The target is a response regulator from Ferruginibacter.

Target sequence: MKVLIVDSSIDIIERLEEMLSETTIASTVYTAITYDEAIHLYITHQPDAVFLDEGLPGNHSIQLLAAFKQLKKDTTVIMISIIEDADKEEKCRLLGADFFCDLYHHYQEIPQIMYSIVDSRLKRPY

Starting minibinder sequence: MTLEEELAELREQAGGNAEALELIGQMKVVADKIDKDMPQLEFFEKRVKVRKIYNKIQAVLEAANQ

Predicted complex (target, then binder):
């Protein structure tokens, strides 16, 4: 399964990569720190799952979520946050975000989210 | 971007704004405690503190530009 991580903070990206490497699910992990990098890697590699930071500058998180869902509706998007923002979370939910993970309180759920994505893809009728 | 690079950009944005510069100093104190080998819970806890101070700095700078 191909995974894209989008976060402007290199140290957070490295921690997410470490957590994903401990699963057997992510075969390739791409990383982007800017809007333009994220779009380029998404179009080029067509990842199956995207971890998208809610805290990207300039509303880029909302813009990227909308773009990813419009380009490929079946891409799984996991919104990640350091600080919860209920209003932004509601907007992302309406735009089709599939999962939400508060990294401070719920980072331990990332492996289970990955297994859920794999399980749902195996059970698809098509 | 590393935290040190982010602190440097904030210092440039602050210029002579004393309130922003004080908050940047507080952010640096927390950022300096972050270690690549620390446990995940402690790492994310400190990143929460860093993000909260960053948000205060942005609010101060935004108010100054009114």

All structures and binding outcomes here are computed predictions, not measurements.

Problem: Binder F43 rests against target D11, I12 and R15, and binder E45 against target Y104. Is binding impaired by F43->T/E45->R relative to the template (the best design so far, here the starting sequence)?

Solution: Yes, predicted binding is greatly impaired, and no reliable complex emerges. Threonine probably cannot fill the ring's space, though the charge reversal may also contribute.

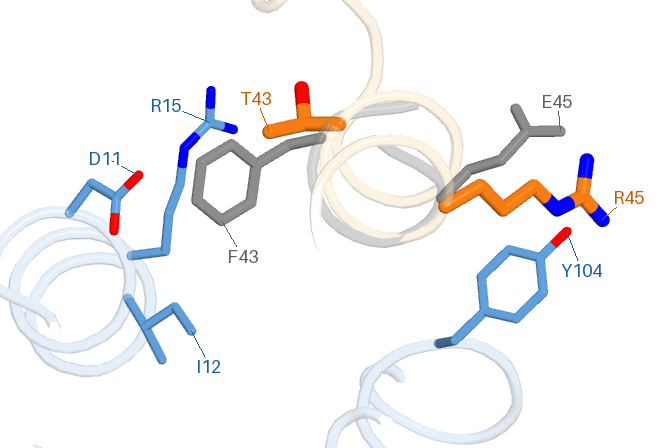
F43->T/E45->R overlaid on the template's pose, with old side chains gray, new ones orange and target D11, I12, R15 and Y104 blue. Only one of the repeated predictions is pictured each time, with dashes for its possible hydrogen bonds; the text goes by what most predictions agree on, which may be fewer bonds.

Problem: Binder L3 grazes target D11, which binder F43 also covers. Does L3->I/F43->S retain, exceed or fall short of the template's binding?

Solution: It is predicted to fall far short, with no dependable placement. Both mutants so far remove F43, suggesting that its broad nonpolar surface matters.

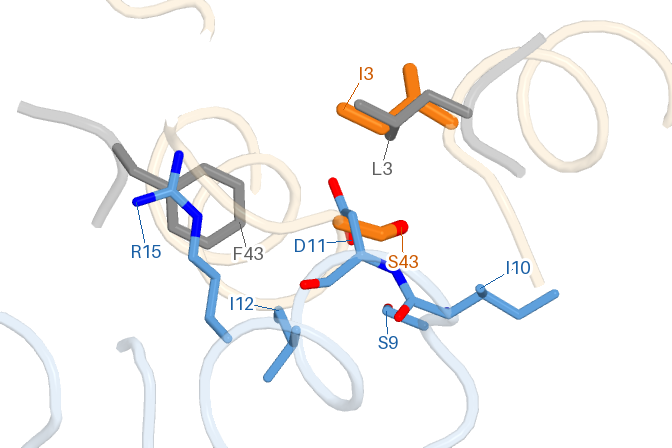
L3->I/F43->S overlaid on the template's pose, near target D11, I12 and R15.

Problem: Binder Q40, in helix 3, hydrogen-bonds to target R15 and touches Y107. True or false: Q40->Y changes binding very little.

Solution: False; predicted binding improves, and this mutant becomes the template. Tyrosine lies against target R15, E18, M19 and Y107 and hydrogen-bonds to E22 and the M19 backbone. A large ring with a polar tip apparently suits this mixed surface, outweighing a lost contact between binder K52 and target I83.

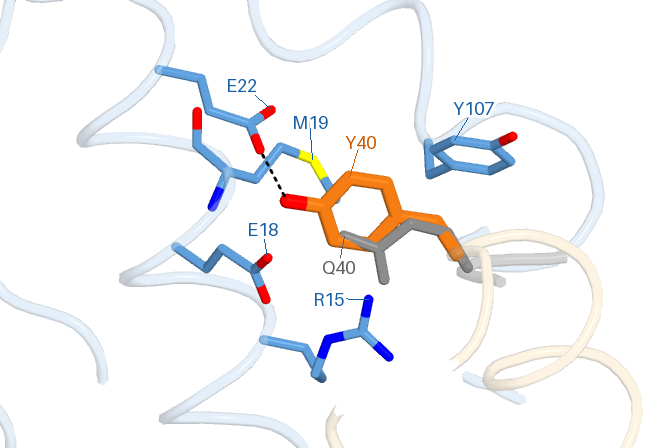
Q40->Y with target R15, E18, M19, E22 and Y107.

Problem: Binder L41 contacts target Y104 and Y107, sharing the former with binder E45. Which binds more tightly, L41->V/E45->R or the template?

Solution: The template, by prediction. Arginine keeps the contact with target Y104 and adds a hydrogen bond, but valine scarcely reaches either tyrosine. The shorter side chain may be responsible, or the reversed charge.

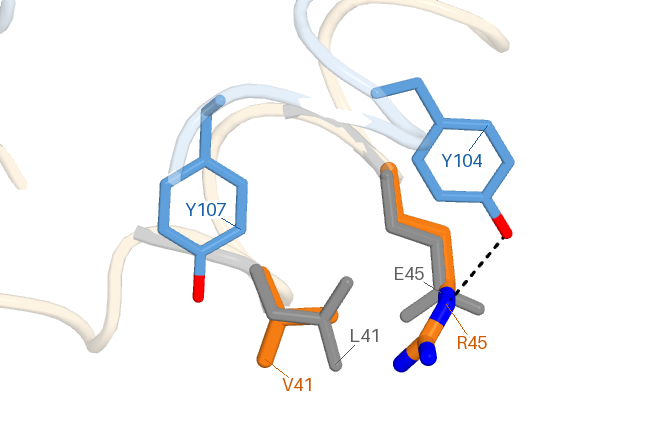
L41->V/E45->R with target Y104 and Y107.

Problem: Binder Y40 spans target R15, E18, M19, E22 and Y107, while binder V48 meets target I82 and Y104. Does binding rise after Y40->D/V48->A?

Solution: No, computed binding falls. Aspartate forms a salt bridge with target R15 and still touches Y107, but loses the ring's other contacts. Alanine misses target I82, and binder L41 and F44 leave target Y104. Contacts gained elsewhere seem not to repay these losses.

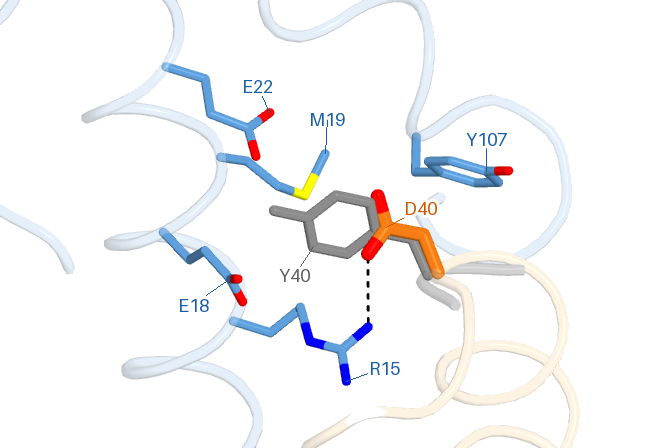
Y40->D with target R15, E18, M19, E22 and Y107.

Problem: Binder R47 forms a salt bridge with target D11, hydrogen-bonds to S9 and touches I12; binder V48 sits against target I82 and Y104. Is R47->E/V48->M a worse binder than the template?

Solution: Yes, it is expected to bind far worse, and its placement is uncertain. Glutamate probably repels target D11, and methionine may add crowding.

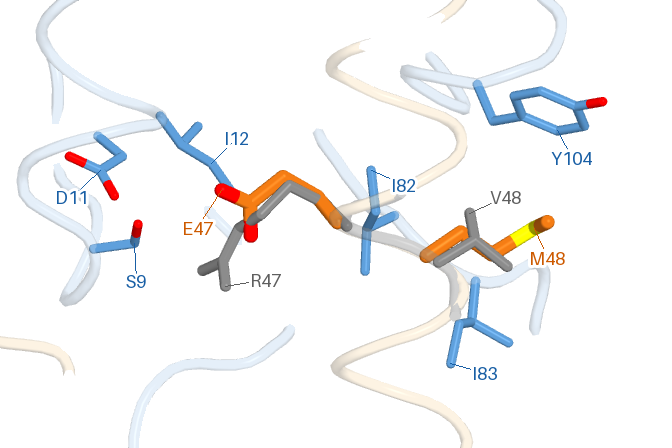
R47->E/V48->M with target S9, D11, I12, I82 and Y104.

Problem: Binder F44 nestles among target M19, L103, Y104 and Y107. Is binding impaired by F44->L?

Solution: Yes, severely in the prediction, which yields no convincing complex. Leucine is also hydrophobic, so the ring's size and flat shape likely matter.

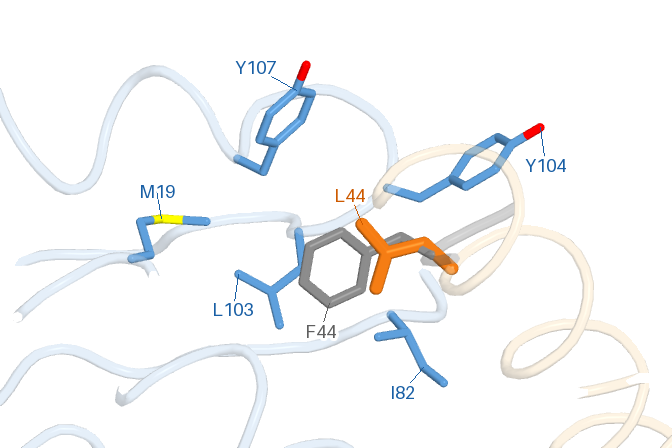
F44->L with target M19, L103, Y104 and Y107.

Problem: Binder L3 brushes target D11, and binder L41 leans on target Y104 and Y107. Does L3->T/L41->M retain, exceed or fall short of the template's binding?

Solution: Modelled binding falls short. Threonine still brushes target D11, but methionine keeps only Y107, and binder Y40 loses its hydrogen bond to target M19. Leucine's branched shape may bridge the tyrosines better.

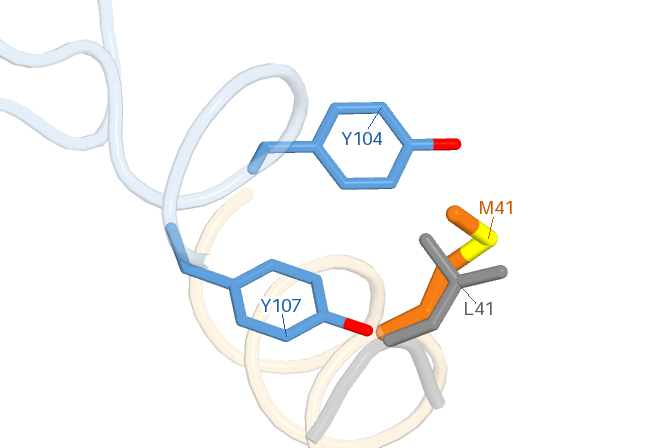
L41->M with target Y104 and Y107.

Problem: Binder M1 makes backbone-to-backbone hydrogen bonds with target S8 and I10; binder I24, in helix 2, has no lasting target contact. True or false: M1->S/I24->V changes binding very little.

Solution: False; predicted binding improves, and both replacements join Y40 in the template. Serine keeps the same backbone bonds and valine stays off the interface, so the contacts explain neither the gain nor which replacement brings it.

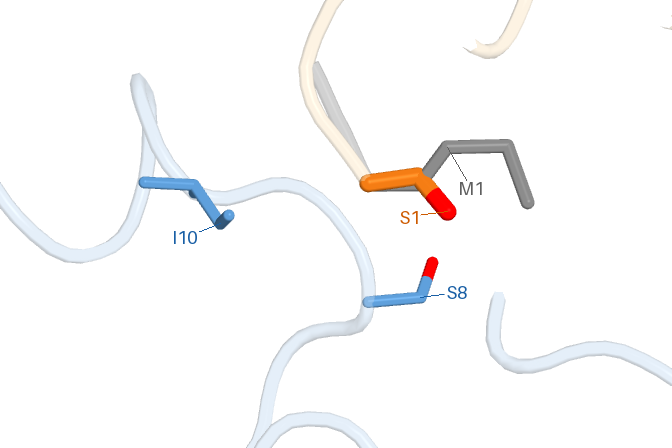
M1->S with target S8 and I10.

Problem: Binder S1 pairs with the backbone of target S8 and I10, and binder E45 touches target Y104. Which binds more tightly, S1->I/E45->I or the template?

Solution: The template, by a wide predicted margin; the mutant finds no clear binding position. Isoleucine may be too nonpolar or awkwardly branched at either site.

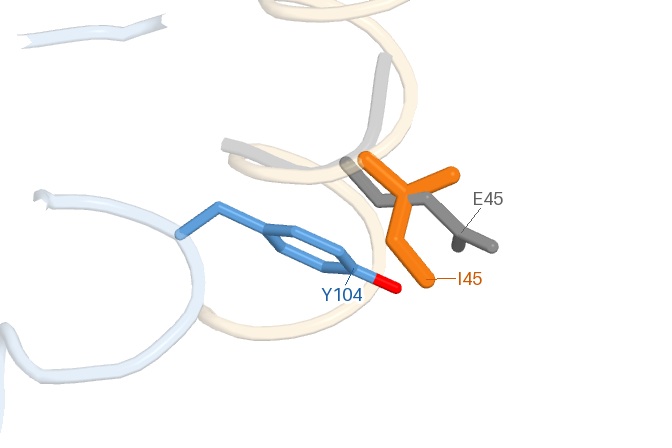
E45->I overlaid on the template's pose, near target Y104.

Problem: Binder E45 lies against target Y104. Does binding rise after E45->Y alone?

Solution: No, predicted binding falls steeply, leaving no trustworthy complex. Position 45 thus matters by itself, perhaps through glutamate's charge or fit, although its modest contact does not explain so large an effect.

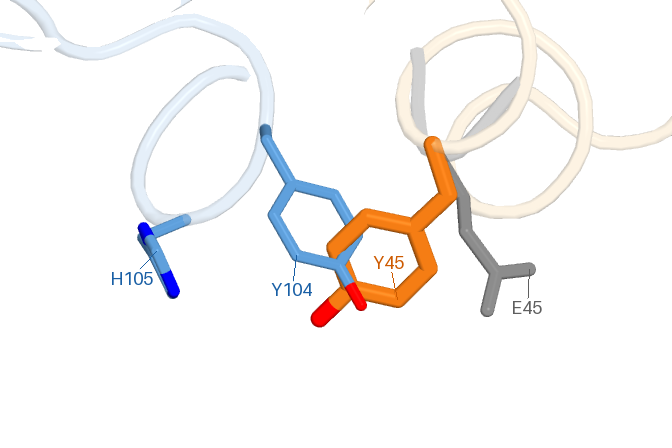
E45->Y overlaid on the template's pose, near target Y104 and H105.

Problem: Binder E6, in helix 1, just reaches target S9. Is E6->N a worse binder than the template?

Solution: No, it is expected to bind about the same, and the template keeps E6. Asparagine makes no persistent contact, suggesting that this light touch contributes little.

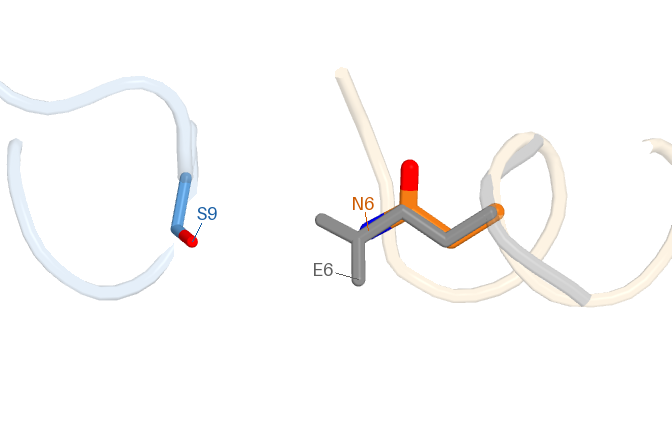
E6->N with target S9.

Problem: Binder D35, in a loop, skims target R15, while binder E45 contacts target Y104. Is binding impaired by D35->L/E45->M?

Solution: Yes, computed binding is greatly impaired. The leucine backbone hydrogen-bonds to target R15 and methionine still touches target Y104, but binder L41 and F44 both lose that tyrosine. This loosening may outweigh the contacts gained.

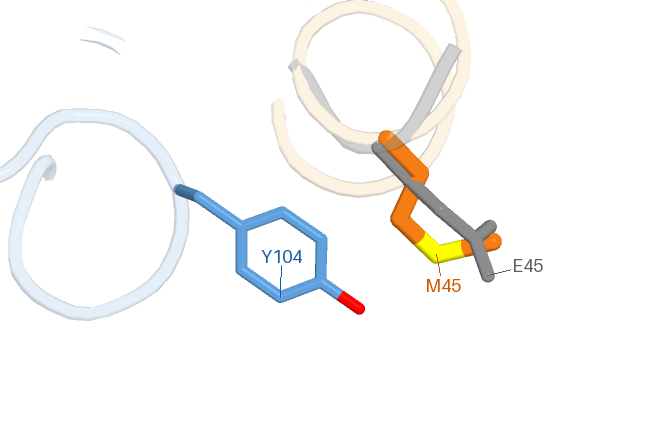
E45->M with target Y104.

Problem: Binder F44 sits among target M19, L103, Y104 and Y107, and binder N55 grazes target I83. Does F44->V/N55->V retain, exceed or fall short of the template's binding?

Solution: It falls far short in the prediction. Binder V44 reaches only target Y104, and binder V55 has no regular partner. Binder Y40 gains a hydrogen bond to the target L103 backbone but loses R15, E18 and E22. The smaller residue at 44 probably unsettles its neighbors.

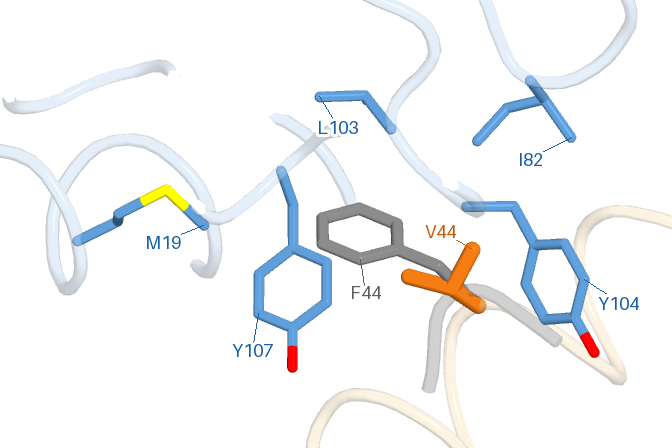
F44->V with target M19, L103, Y104 and Y107.

Problem: Binder F44 occupies the hydrophobic patch around target L103, and binder R47 pairs with target D11. True or false: F44->H/R47->I changes binding very little.

Solution: False; modelled binding deteriorates sharply, with no credible bound arrangement. Histidine is more polar than phenylalanine and isoleucine cannot form a salt bridge, so either could be responsible.

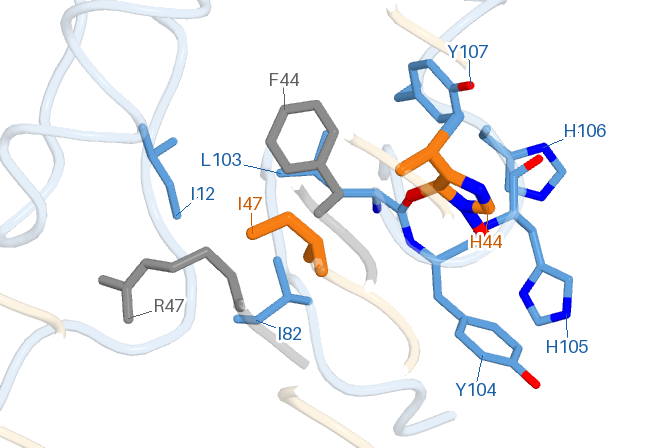
F44->H/R47->I with target I12, I82, L103, Y104 and Y107.

Problem: Binder D35 has only glancing contact with target R15. Which binds more tightly, D35->S or the template?

Solution: Neither; the predictions look equivalent, and the template keeps D35. Serine touches target R15 just as lightly, so the negative charge seems dispensable here.

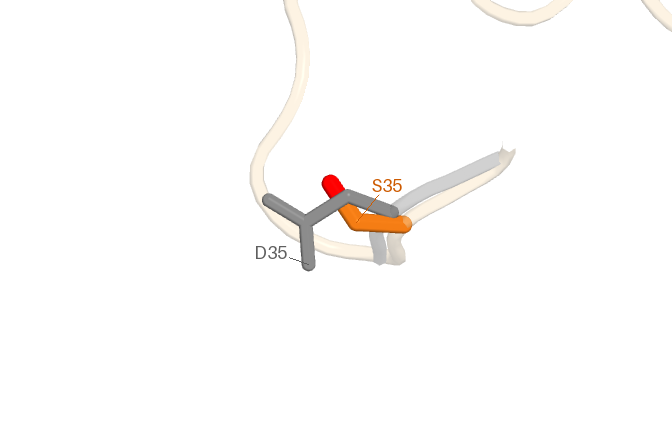
D35->S, with no target residue near enough to draw.

Problem: In the template carrying S1 and V24, binder F44 contacts target M19, L103, Y104 and Y107. Does binding rise after F44->L?

Solution: No, predicted binding drops greatly. Leucine keeps target L103, Y104 and Y107 but misses M19. Binder Y40 loses target E18 and E22, and binder L41 loses target Y107, although binder R51 gains target I82. Phenylalanine likely both fills the patch and keeps nearby side chains seated.

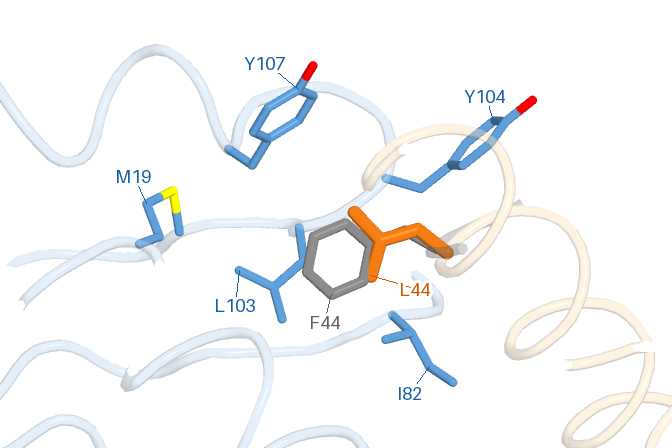
F44->L with target M19, I82, L103, Y104 and Y107.

The best design overall carries M1->S/I24->V/Q40->Y and is predicted to bind far better than the starting sequence, with a confidently modelled interface.

Final sequence: STLEEELAELREQAGGNAEALELVGQMKVVADKIDKDMPYLEFFEKRVKVRKIYNKIQAVLEAANQ

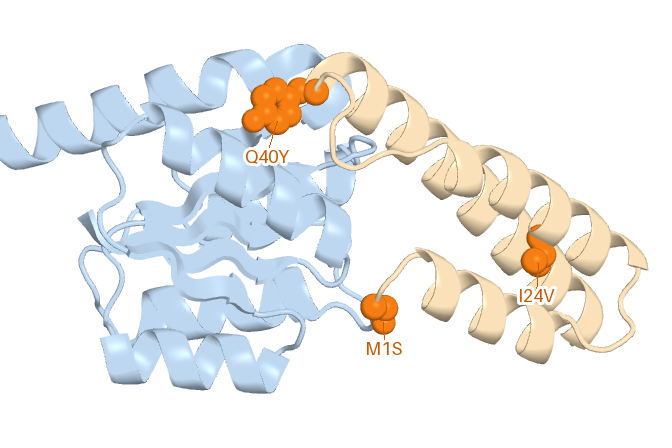
The final complex, with the target pale blue, the binder pale orange and side chains that differ from the start as orange spheres.

For this target, the predictions favor an interface carried by binder helix 3. It wants tyrosine at 40, to cover target M19 and Y107 while hydrogen-bonding to E22, and phenylalanine at 44, to fill the patch of target M19, L103, Y104 and Y107. Glutamate is favored at 45, beside target Y104.

Paired replacements suggest, less firmly, keeping phenylalanine at binder position 43 over target I12, arginine at 47 opposite target D11, leucine at 41 across the target tyrosines, and valine at 48 against target I82. Binder S1, which binds through its backbone, and V24 are favored as a pair, while peripheral positions 6 and 35 tolerate the small polar residues tried.

The predictions argue against shrinking the binder's interface aromatics, removing the charges at 45 and 47, or accepting a new polar bond at the cost of packing around target Y104.